The binder covers a surface made of one face of a helix, the acidic loop that follows it, and parts of the neighbouring strands and C-terminal tail. That surface belongs to a thiamine-binding protein domain-containing protein from an Acidimicrobiaceae bacterium, and the binder is an antibody Fv. Every structure and binding outcome here comes from a model's prediction, and none from an experiment.

Target sequence: MLSRMRIEFTIEPWVEGGHPPYVVAAVSTAEASGLDIDLGPFGTGVEGPADELYRLVPSVLEAAMTAGAERVSLQISWVPDR

Starting design: VH: EVKLEESGGGLVQPGGSMKLSCVASGFTFDHRRMNWVRQSPEKGLDWVAEIKYRSQNYVTHYAESVKGRFTISRDDSKNSVYLQMNNLRPEDTGIYYCTPSRNGILYWGQGTLVTVSA VL: DVVMTQTPLSLPVSLGDQASISCRSSQSVNPELLALRFHWFLQKPGQSPKLLIYKASNRASGVPERFSGSGSGTDFTLKISRVEAEDLGVYFCSQSLQYPFTFGGGTKLEIK

This is the structural model for those sequences.
């Protein structure tokens, strides 16, 4: 069984009640992966196979920073097998 | 092929309780959010509740009209999702669908009818 | 709550006609993000709803090319270029961007 990971990314500056262009760019990029995107008020989560997430992370970072983000914070963790 | 079998509906008096079940197959249940959506002629389609999966910490969300009265739960070992409904009201009447989702895209079961009538 | 308003509520057509259904949301803080969570469903008589169009413009598997979805921001449109008998039923729009998830009131496509 291939290992699964979860990434969570937070994109700053954070804007209450809205989705700034850099958040939209990052979420749209993550959506293109076809993985389930957990949209939260302060961050976005994605679970999937490690290989797919390793490829996704650089794309999300580039999309966010190019669109005007000042900072992207990432947490990456293994998802235990069931 | 995705298969969803809701059960547990029926006639109940106001103030009563009922538990709905849904058994799923044909997809990786552990990686799908599960929802209940109900349909009535008066209110149309009405989202009721969502439960996320293990890596999303089984977080739940409820429509305001059912919060505190309904509890969604899941048992991943049985590919099943449940809806415990307490203090039922006539406006809870409708066909209840079990709806797995990914990115908000819903797939629909056949539904089970819940009738709340004095 | 995001209110999804469909027009028309009833759409009588002759077979072979073009049909157009509109859905508008009460709010959008970002047009492209709403489209990512905007979907159309068809409920044929006696059946449960089934996915027709996802992310505003993508046809679900098995959906004929005569169906097309478009729109952005708060305004979305479903078009059927040439209505067939199998297309009859109630069409629903939906949003799953903000809790609670909400649906349009439905558009009944029926023969004149």
């Amino acid at each position: 069984m291939l290992s699964r990971m979860r990434i969570e990314f937070t994109i700053e500056p954070w804007v209450e009640g809205g989705h700034p262009p850099y958040v939209v760019a990052a979420v749209s990029t993550a959506e293109a992966s076809g993985l389930d995107i957990d949209l939260g008020p302060f961050g976005t989560g994605v679970e999937g196979p490690a290989d797919e997430l390793y490829r996704l992370v650089p794309s999300v970072l580039e999309a966010a920073m190019t669109a005007g983000a000042e900072r992207v914070s990432l947490q990456i963790s293994w998802v235990p097998d069931r | 092929e995705v298969k969803l079998e809701e059960s547990g509906g029926g006639l109940v008096q106001p103030g009563g309780s009922m538990k709905l079940s849904c058994v799923a197959s044909g997809f990786t249940f552990d990686h799908r959010r599960m929802n209940w959506v109900r349909q009535s002629p008066e209110k149309g389609l009405d989202w009721v509740a969502e439960i996320k999966y293990r890596s999303q910490n089984y977080v739940t969300h409820y429509a305001e009209s059912v919060k505190g009265r309904f509890t969604i739960s899941r048992d991943d070992s049985k590919n099943s999702v449940y809806l415990q409904m307490n203090n039922l009201r006539p406006e809870d009447t409708g066909i209840y669908y079990c709806t797995p989702s990914r990115n908000g895209i819903l797939y629909w079961g056949q539904g089970t009818l819940v009738t709340v009538s004095a | 709550d995001v209110v999804m308003t469909q027009t028309p509520l009833s759409l009588p057509v002759s077979l072979g006609d073009q049909a157009s259904i509109s859905c508008r949301s009460s709010q959008s803080v970002n047009p492209e993000l709403l489209a990512l969570r905007f979907h159309w469903f068809l409920q044929k008589p006696g059946q449960s709803p089934k996915l027709l169009i996802y992310k505003a413009s993508n046809r679900a598997s098995g959906v004929p090319e005569r169906f097309s979805g478009s729109g952005s921001g708060t305004d979305f449109t479903l078009k059927i270029s040439r209505v067939e008998a199998e297309d009859l039923g109630v069409y629903f729009c939906s949003q799953s961007l903000q809790y609670p998830f909400t649906f349009g009131g439905g558009t009944k496509l029926e023969i004149k």

Residues are numbered sequentially along each chain, without an antibody numbering scheme. Binder residues are marked heavy or light.

At the start, heavy R33 and K52 form salt bridges with target D36 and D38, respectively, while heavy N103 hydrogen-bonds to the backbone of the same loop. Heavy R54 and S55 reach toward the target's tail. Light L33 lies against target H19 and V27, and light R37 and K55 pair with target E31 on the helix. Each candidate applies one or more swaps to the running best and is compared with it.

## Candidate 1: light L36R

With light L36R, predicted affinity decreases sharply. The leucine, in CDR-L1, only grazes target V27, S28 and E31, and with arginine the model cannot place the binder reliably. A positive charge near target E31 looks attractive, but light R37 and K55 already serve that carboxylate, so another may crowd the site.

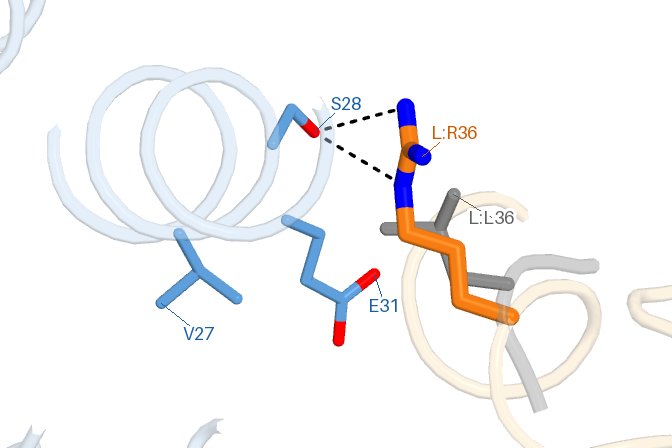
Light L36R beside target V27, S28 and E31, with the old side chain in gray, the new one in orange and target residues in blue. The close-ups each come from a single predicted structure, whose polar contacts are dashed; the description keeps to bonds found in a majority of the models.

## Candidate 2: light R37H

Light R37H brings a large decrease in predicted affinity. The arginine forms a salt bridge with target E31, whereas the histidine variant has no dependable pose. Histidine is shorter and mostly neutral, and plausibly cannot reach the glutamate.

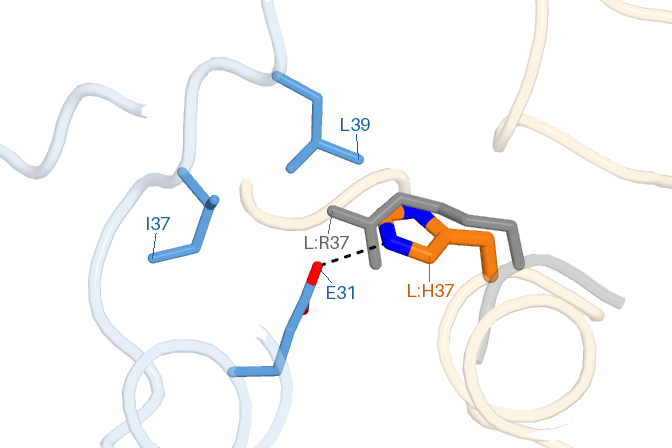
Light R37H near target E31, I37 and L39.

## Candidate 3: heavy T28D

Predicted affinity is essentially unchanged by heavy T28D. Neither threonine nor aspartate makes lasting contact with the target from this CDR-H1 position. Elsewhere, heavy R102 gains contact with target L35 and heavy R33 loses its hydrogen bond to the target I37 backbone, among other shifts that seem to cancel. The starting design remains the running best.

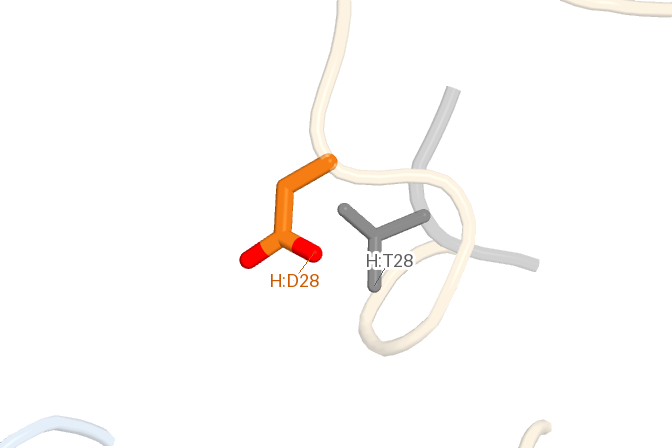
Heavy T28D, with no target residue close enough to draw.

## Candidate 4: heavy R33K + N103W

Under heavy R33K + N103W, predicted affinity decreases steeply. Heavy R33 had paired with target D36 and bonded to the I37 backbone, and heavy N103 had bonded to the backbone of target L35 and I37. No trustworthy pose remains. Lysine offers fewer hydrogen-bond donors than arginine, and tryptophan cannot mimic a small amide, so either swap could be responsible.

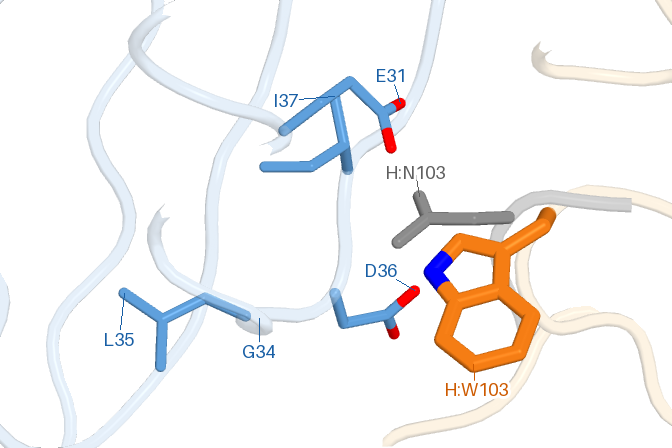
Heavy N103W among target E31, G34, L35, D36 and I37.

## Candidate 5: heavy S55R

Heavy S55R decreases predicted affinity greatly. The serine, in CDR-H2, hydrogen-bonds to target E47 and nestles against V79, but the arginine variant settles on no clear pose. Although arginine complements glutamate in charge, it may be too big for this spot, and target R6 nearby could repel it.

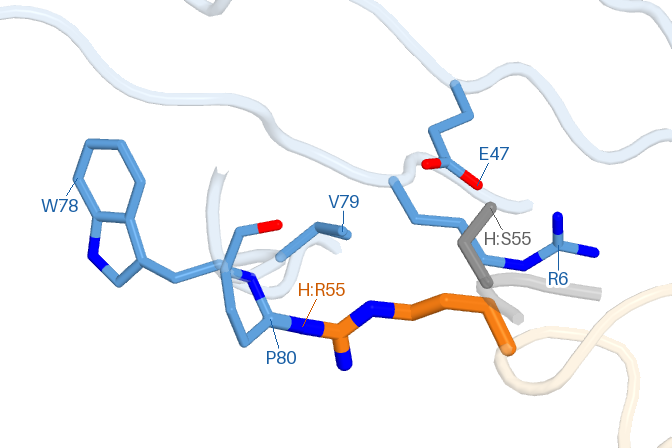
Heavy S55R with target R6, E47, W78, V79 and P80.

## Candidate 6: heavy R33T + R102N

A large decrease in predicted affinity follows heavy R33T + R102N. Both arginines had met target D36, heavy R33 through a salt bridge and heavy R102 by resting against it. Afterwards the binder's placement is uncertain. Removing positive charge and reach beside an acidic loop is a likely cause, though the swaps cannot be judged separately.

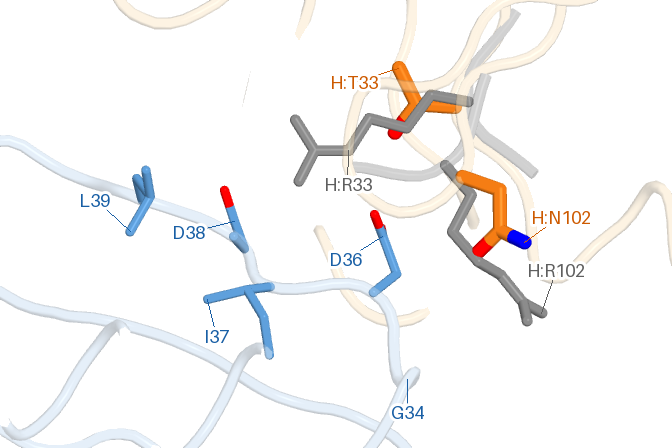
Heavy R33T + R102N, laid onto the earlier design's pose, with target G34, D36, I37, D38 and L39.

## Candidate 7: light R37Y

With light R37Y, predicted affinity holds about level. Tyrosine replaces the salt bridge to target E31 with a hydrogen bond and leans on target L39, while heavy N103 gains its own bond to E31. Set beside the histidine result, this suggests that reaching the glutamate with a donor matters more than carrying a charge. The swap is not kept.

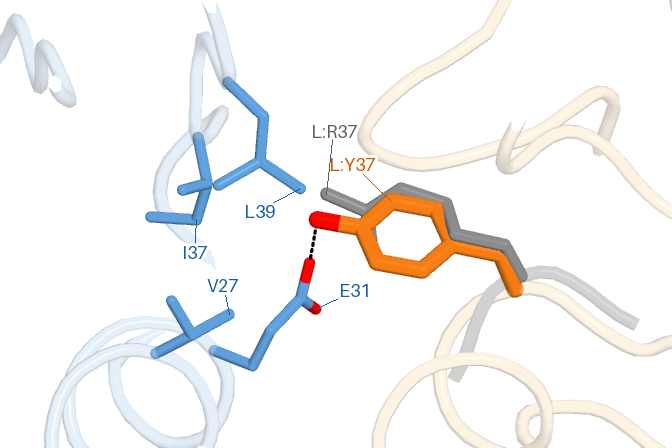
Light R37Y with target V27, E31, I37 and L39.

## Candidate 8: heavy R102K

Predicted affinity increases with heavy R102K. The arginine, in CDR-H3, simply lay against target D36. Lysine keeps that contact and the positive charge, and adds a hydrogen bond to the backbone of target G34. Its slimmer tip may fit this end of the loop more easily in this design. The candidate becomes the running best.

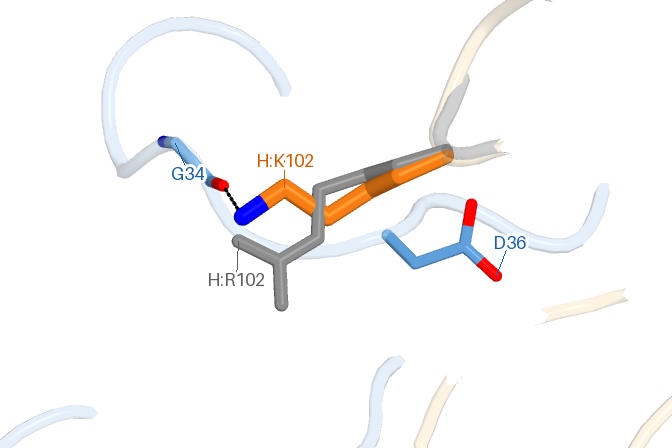
Heavy R102K next to target G34 and D36.

## Candidate 9: heavy K52I

Heavy K52I decreases predicted affinity. The salt bridge from lysine to target D38 disappears, and the binder shifts so that isoleucine touches target P41. Heavy R33 moves from target D36 to D38, and heavy H31 loses hold of target R4. The new contacts apparently do not repay the loss of the original arrangement.

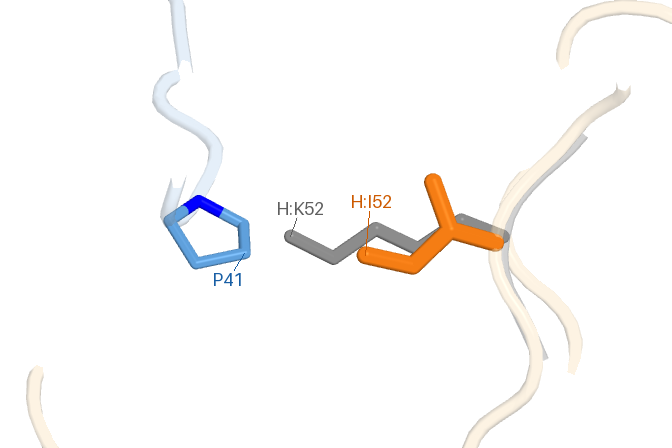
Heavy K52I near target P41, with the old binder laid onto the new pose.

## Candidate 10: heavy V59P

For heavy V59P, predicted affinity increases. Neither residue has sustained contact with the target, so the effect is probably indirect, perhaps through proline restricting the CDR-H2 backbone. Heavy R33 gains a salt bridge with target D38, and heavy Q56 trades its hydrogen bond from target D36 to D38 while settling against target R6. The swap joins heavy R102K in the running best.

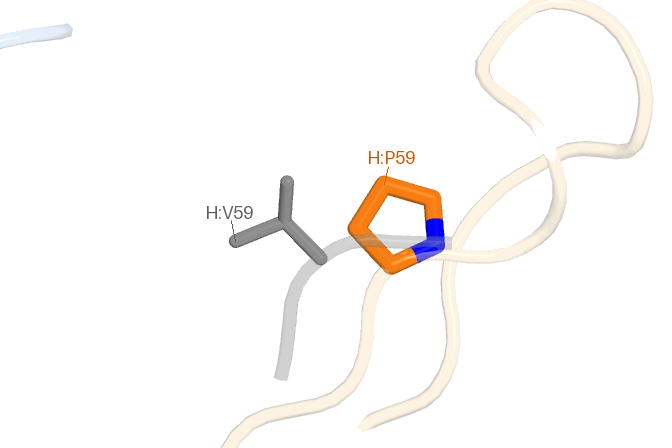
Heavy V59P, with no target residue near enough to be shown.

## Candidate 11: heavy F29A + Y53L

Heavy F29A + Y53L increases predicted affinity. Heavy position 29 stays clear of the target either way. At heavy 53, tyrosine had hydrogen-bonded to target D36, and leucine instead rests against target E47. Heavy R33 gains close contact with target D38 and heavy K102 with target L35, although heavy R33 and Q56 each give up a hydrogen bond. Smaller side chains may let the loops seat better, but neither swap can take the credit alone. Both are carried forward.

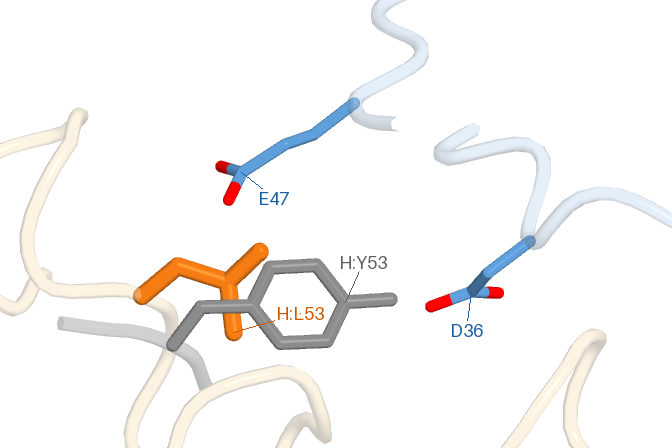
Heavy Y53L with target D36 and E47.

## Candidate 12: heavy K52I

On the updated running best, heavy K52I causes a large decrease in predicted affinity. The salt bridge to target D38 goes again, and this time isoleucine finds no stable partner. The pose shifts, separating heavy D30 from target R82, heavy L53 from target E47 and heavy K102 from target L35. The lysine appears to help position the whole binder.

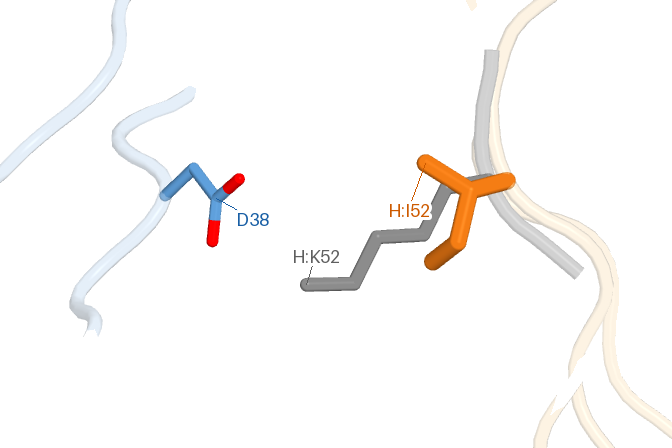
Heavy K52I beside target D38.

## Candidate 13: heavy L53A + Q56L

Predicted affinity decreases sharply with heavy L53A + Q56L. Alanine hardly reaches target E47, which leucine had covered. At heavy 56, leucine lies against target R6 much as glutamine did, but puts a nonpolar group among charged residues. Lost packing, lost polarity or both could explain the drop.

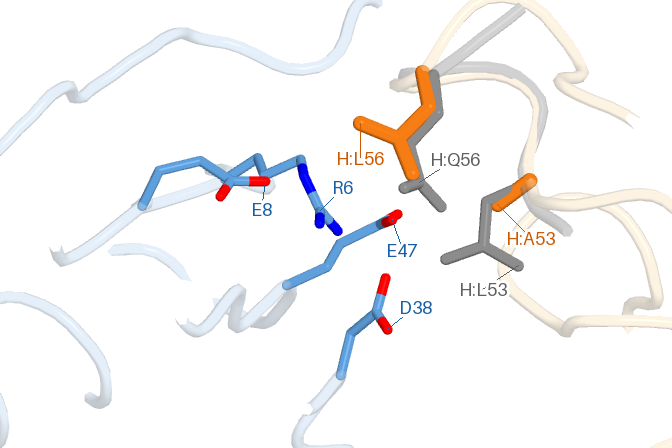
Heavy L53A + Q56L with target R6, E8, D38 and E47.

## Candidate 14: heavy H31S + Q56E

The pair heavy H31S + Q56E decreases predicted affinity. Histidine's hydrogen bond and packing with target R4 are lost, and serine only brushes target D36. Glutamate adds a salt bridge with target R6, but sits close to the like-charged target D38. Heavy R33 also ends up near target R6, and heavy L53 and K102 lose contacts. The new salt bridge seems outweighed, though the cost cannot be assigned to one swap.

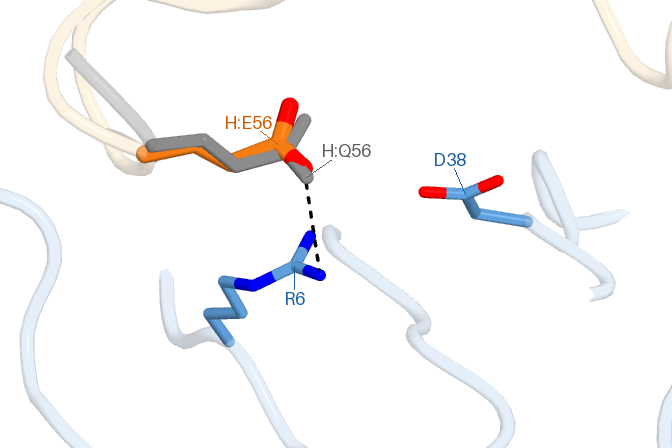
Heavy Q56E with target R6 and D38.

## Candidate 15: heavy K102R + light R37N

With heavy K102R + light R37N, predicted affinity decreases greatly. Heavy K102 had bonded to the target G34 backbone and touched L35 and D36. Light R37 had paired with target E31, bonded to the I37 backbone and lain against L39. The variant yields no reliable pose. Asparagine, like histidine, may be too short for light position 37, but this pair alone cannot show that.

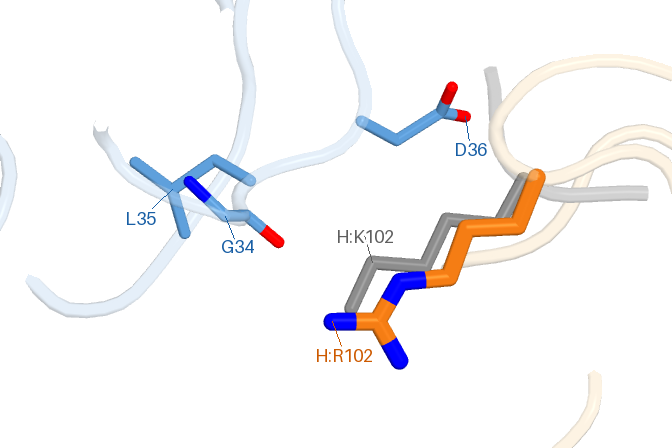
Heavy K102R, laid onto the earlier design's pose, with target G34, L35 and D36.

## Candidate 16: heavy K102R

Heavy K102R alone leaves predicted affinity about the same. Arginine now makes the backbone bond to target G34 as well and keeps contact with D36, though not L35, while light E32 picks up target V24. Lysine's earlier advantage therefore seems to depend on its surroundings, and light R37N is the likely cause of the previous drop. The running best keeps lysine.

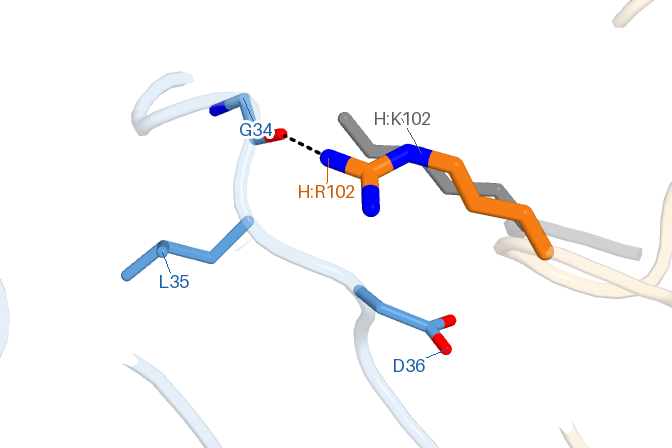
Heavy K102R with target G34, L35 and D36.

## Candidate 17: heavy K52R + K102R

Predicted affinity decreases under heavy K52R + K102R. Heavy R102 makes the same contacts as when introduced alone, which points to heavy K52R. That arginine preserves the salt bridge with target D38, but heavy R33 loses its snug contact with the aspartate. Charge is apparently not enough here, and the broader guanidinium may crowd its neighbour.

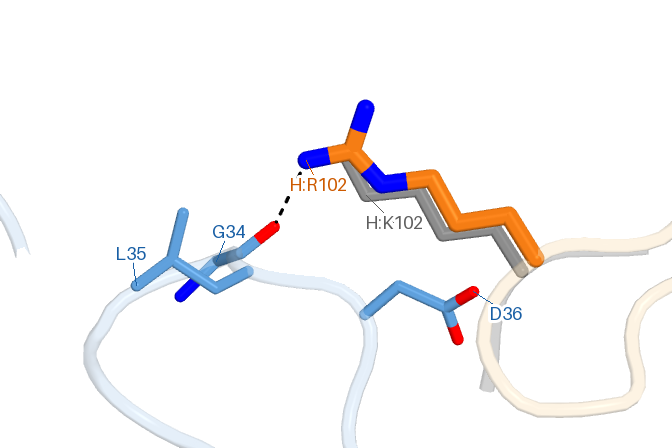
Heavy K102R alongside target G34, L35 and D36.

## Candidate 18: heavy R54W

Heavy R54W leads to a decrease in predicted affinity. Arginine hydrogen-bonds to the backbone of target P80 and lies along R82. Tryptophan spreads over target V79, P80 and R82 but loses the bond. On this polar tail, broader contact seems a poor trade for a flexible donor.

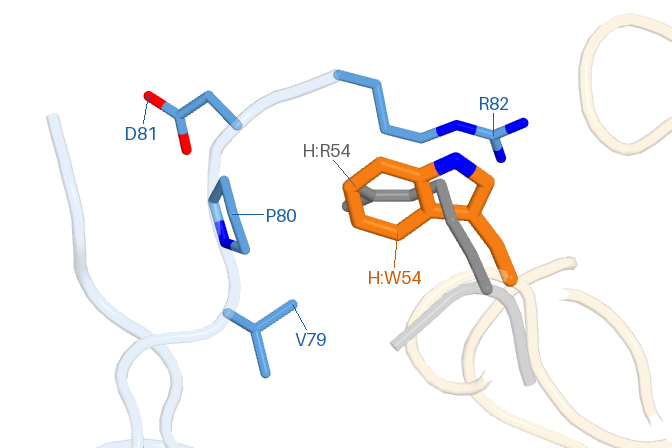
Heavy R54W against target V79, P80, D81 and R82.

## The resulting design

The overall best is candidate 11, carrying heavy F29A + Y53L + V59P + R102K and the original light chain. Its predicted affinity is far higher than that of the starting design, although the model is only moderately confident in the interface.

Final design: VH: EVKLEESGGGLVQPGGSMKLSCVASGFTADHRRMNWVRQSPEKGLDWVAEIKLRSQNYPTHYAESVKGRFTISRDDSKNSVYLQMNNLRPEDTGIYYCTPSKNGILYWGQGTLVTVSA VL: DVVMTQTPLSLPVSLGDQASISCRSSQSVNPELLALRFHWFLQKPGQSPKLLIYKASNRASGVPERFSGSGSGTDFTLKISRVEAEDLGVYFCSQSLQYPFTFGGGTKLEIK

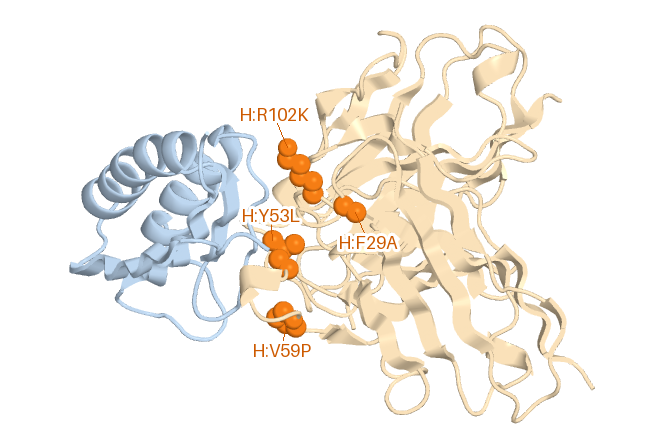
The whole final complex, with the target in pale blue, the binder in pale orange and side chains that differ from the start as orange spheres.

## What this target wants from a binder

The predictions favor positive side chains around the target's acidic loop. The clearest case is lysine at heavy 52, paired with target D38, where neither isoleucine nor, apparently, arginine does as well. Heavy R33 bridges target D36 and D38, and heavy N103 bonds to the loop's backbone, though both were changed only in pairs. At heavy 102, lysine or arginine can reach the target G34 backbone.

On the helix, they favor a long donor at light 37 for target E31, either arginine or tyrosine, and leucine over arginine at light 36. Light K55 and L33 also contact the helix but were never varied.

Toward the strands and tail, they favor a small serine at heavy 55 for target E47 and arginine at heavy 54 for the target P80 backbone. Heavy H31, L53 and Q56 are worth keeping on the evidence of paired swaps. Proline at heavy 59 is favored even without touching the target.

The predictions argue against shortening side chains that reach the target's carboxylates, replacing polar anchors with hydrophobic residues, and adding a charge for one attractive partner without checking the space and charges around it.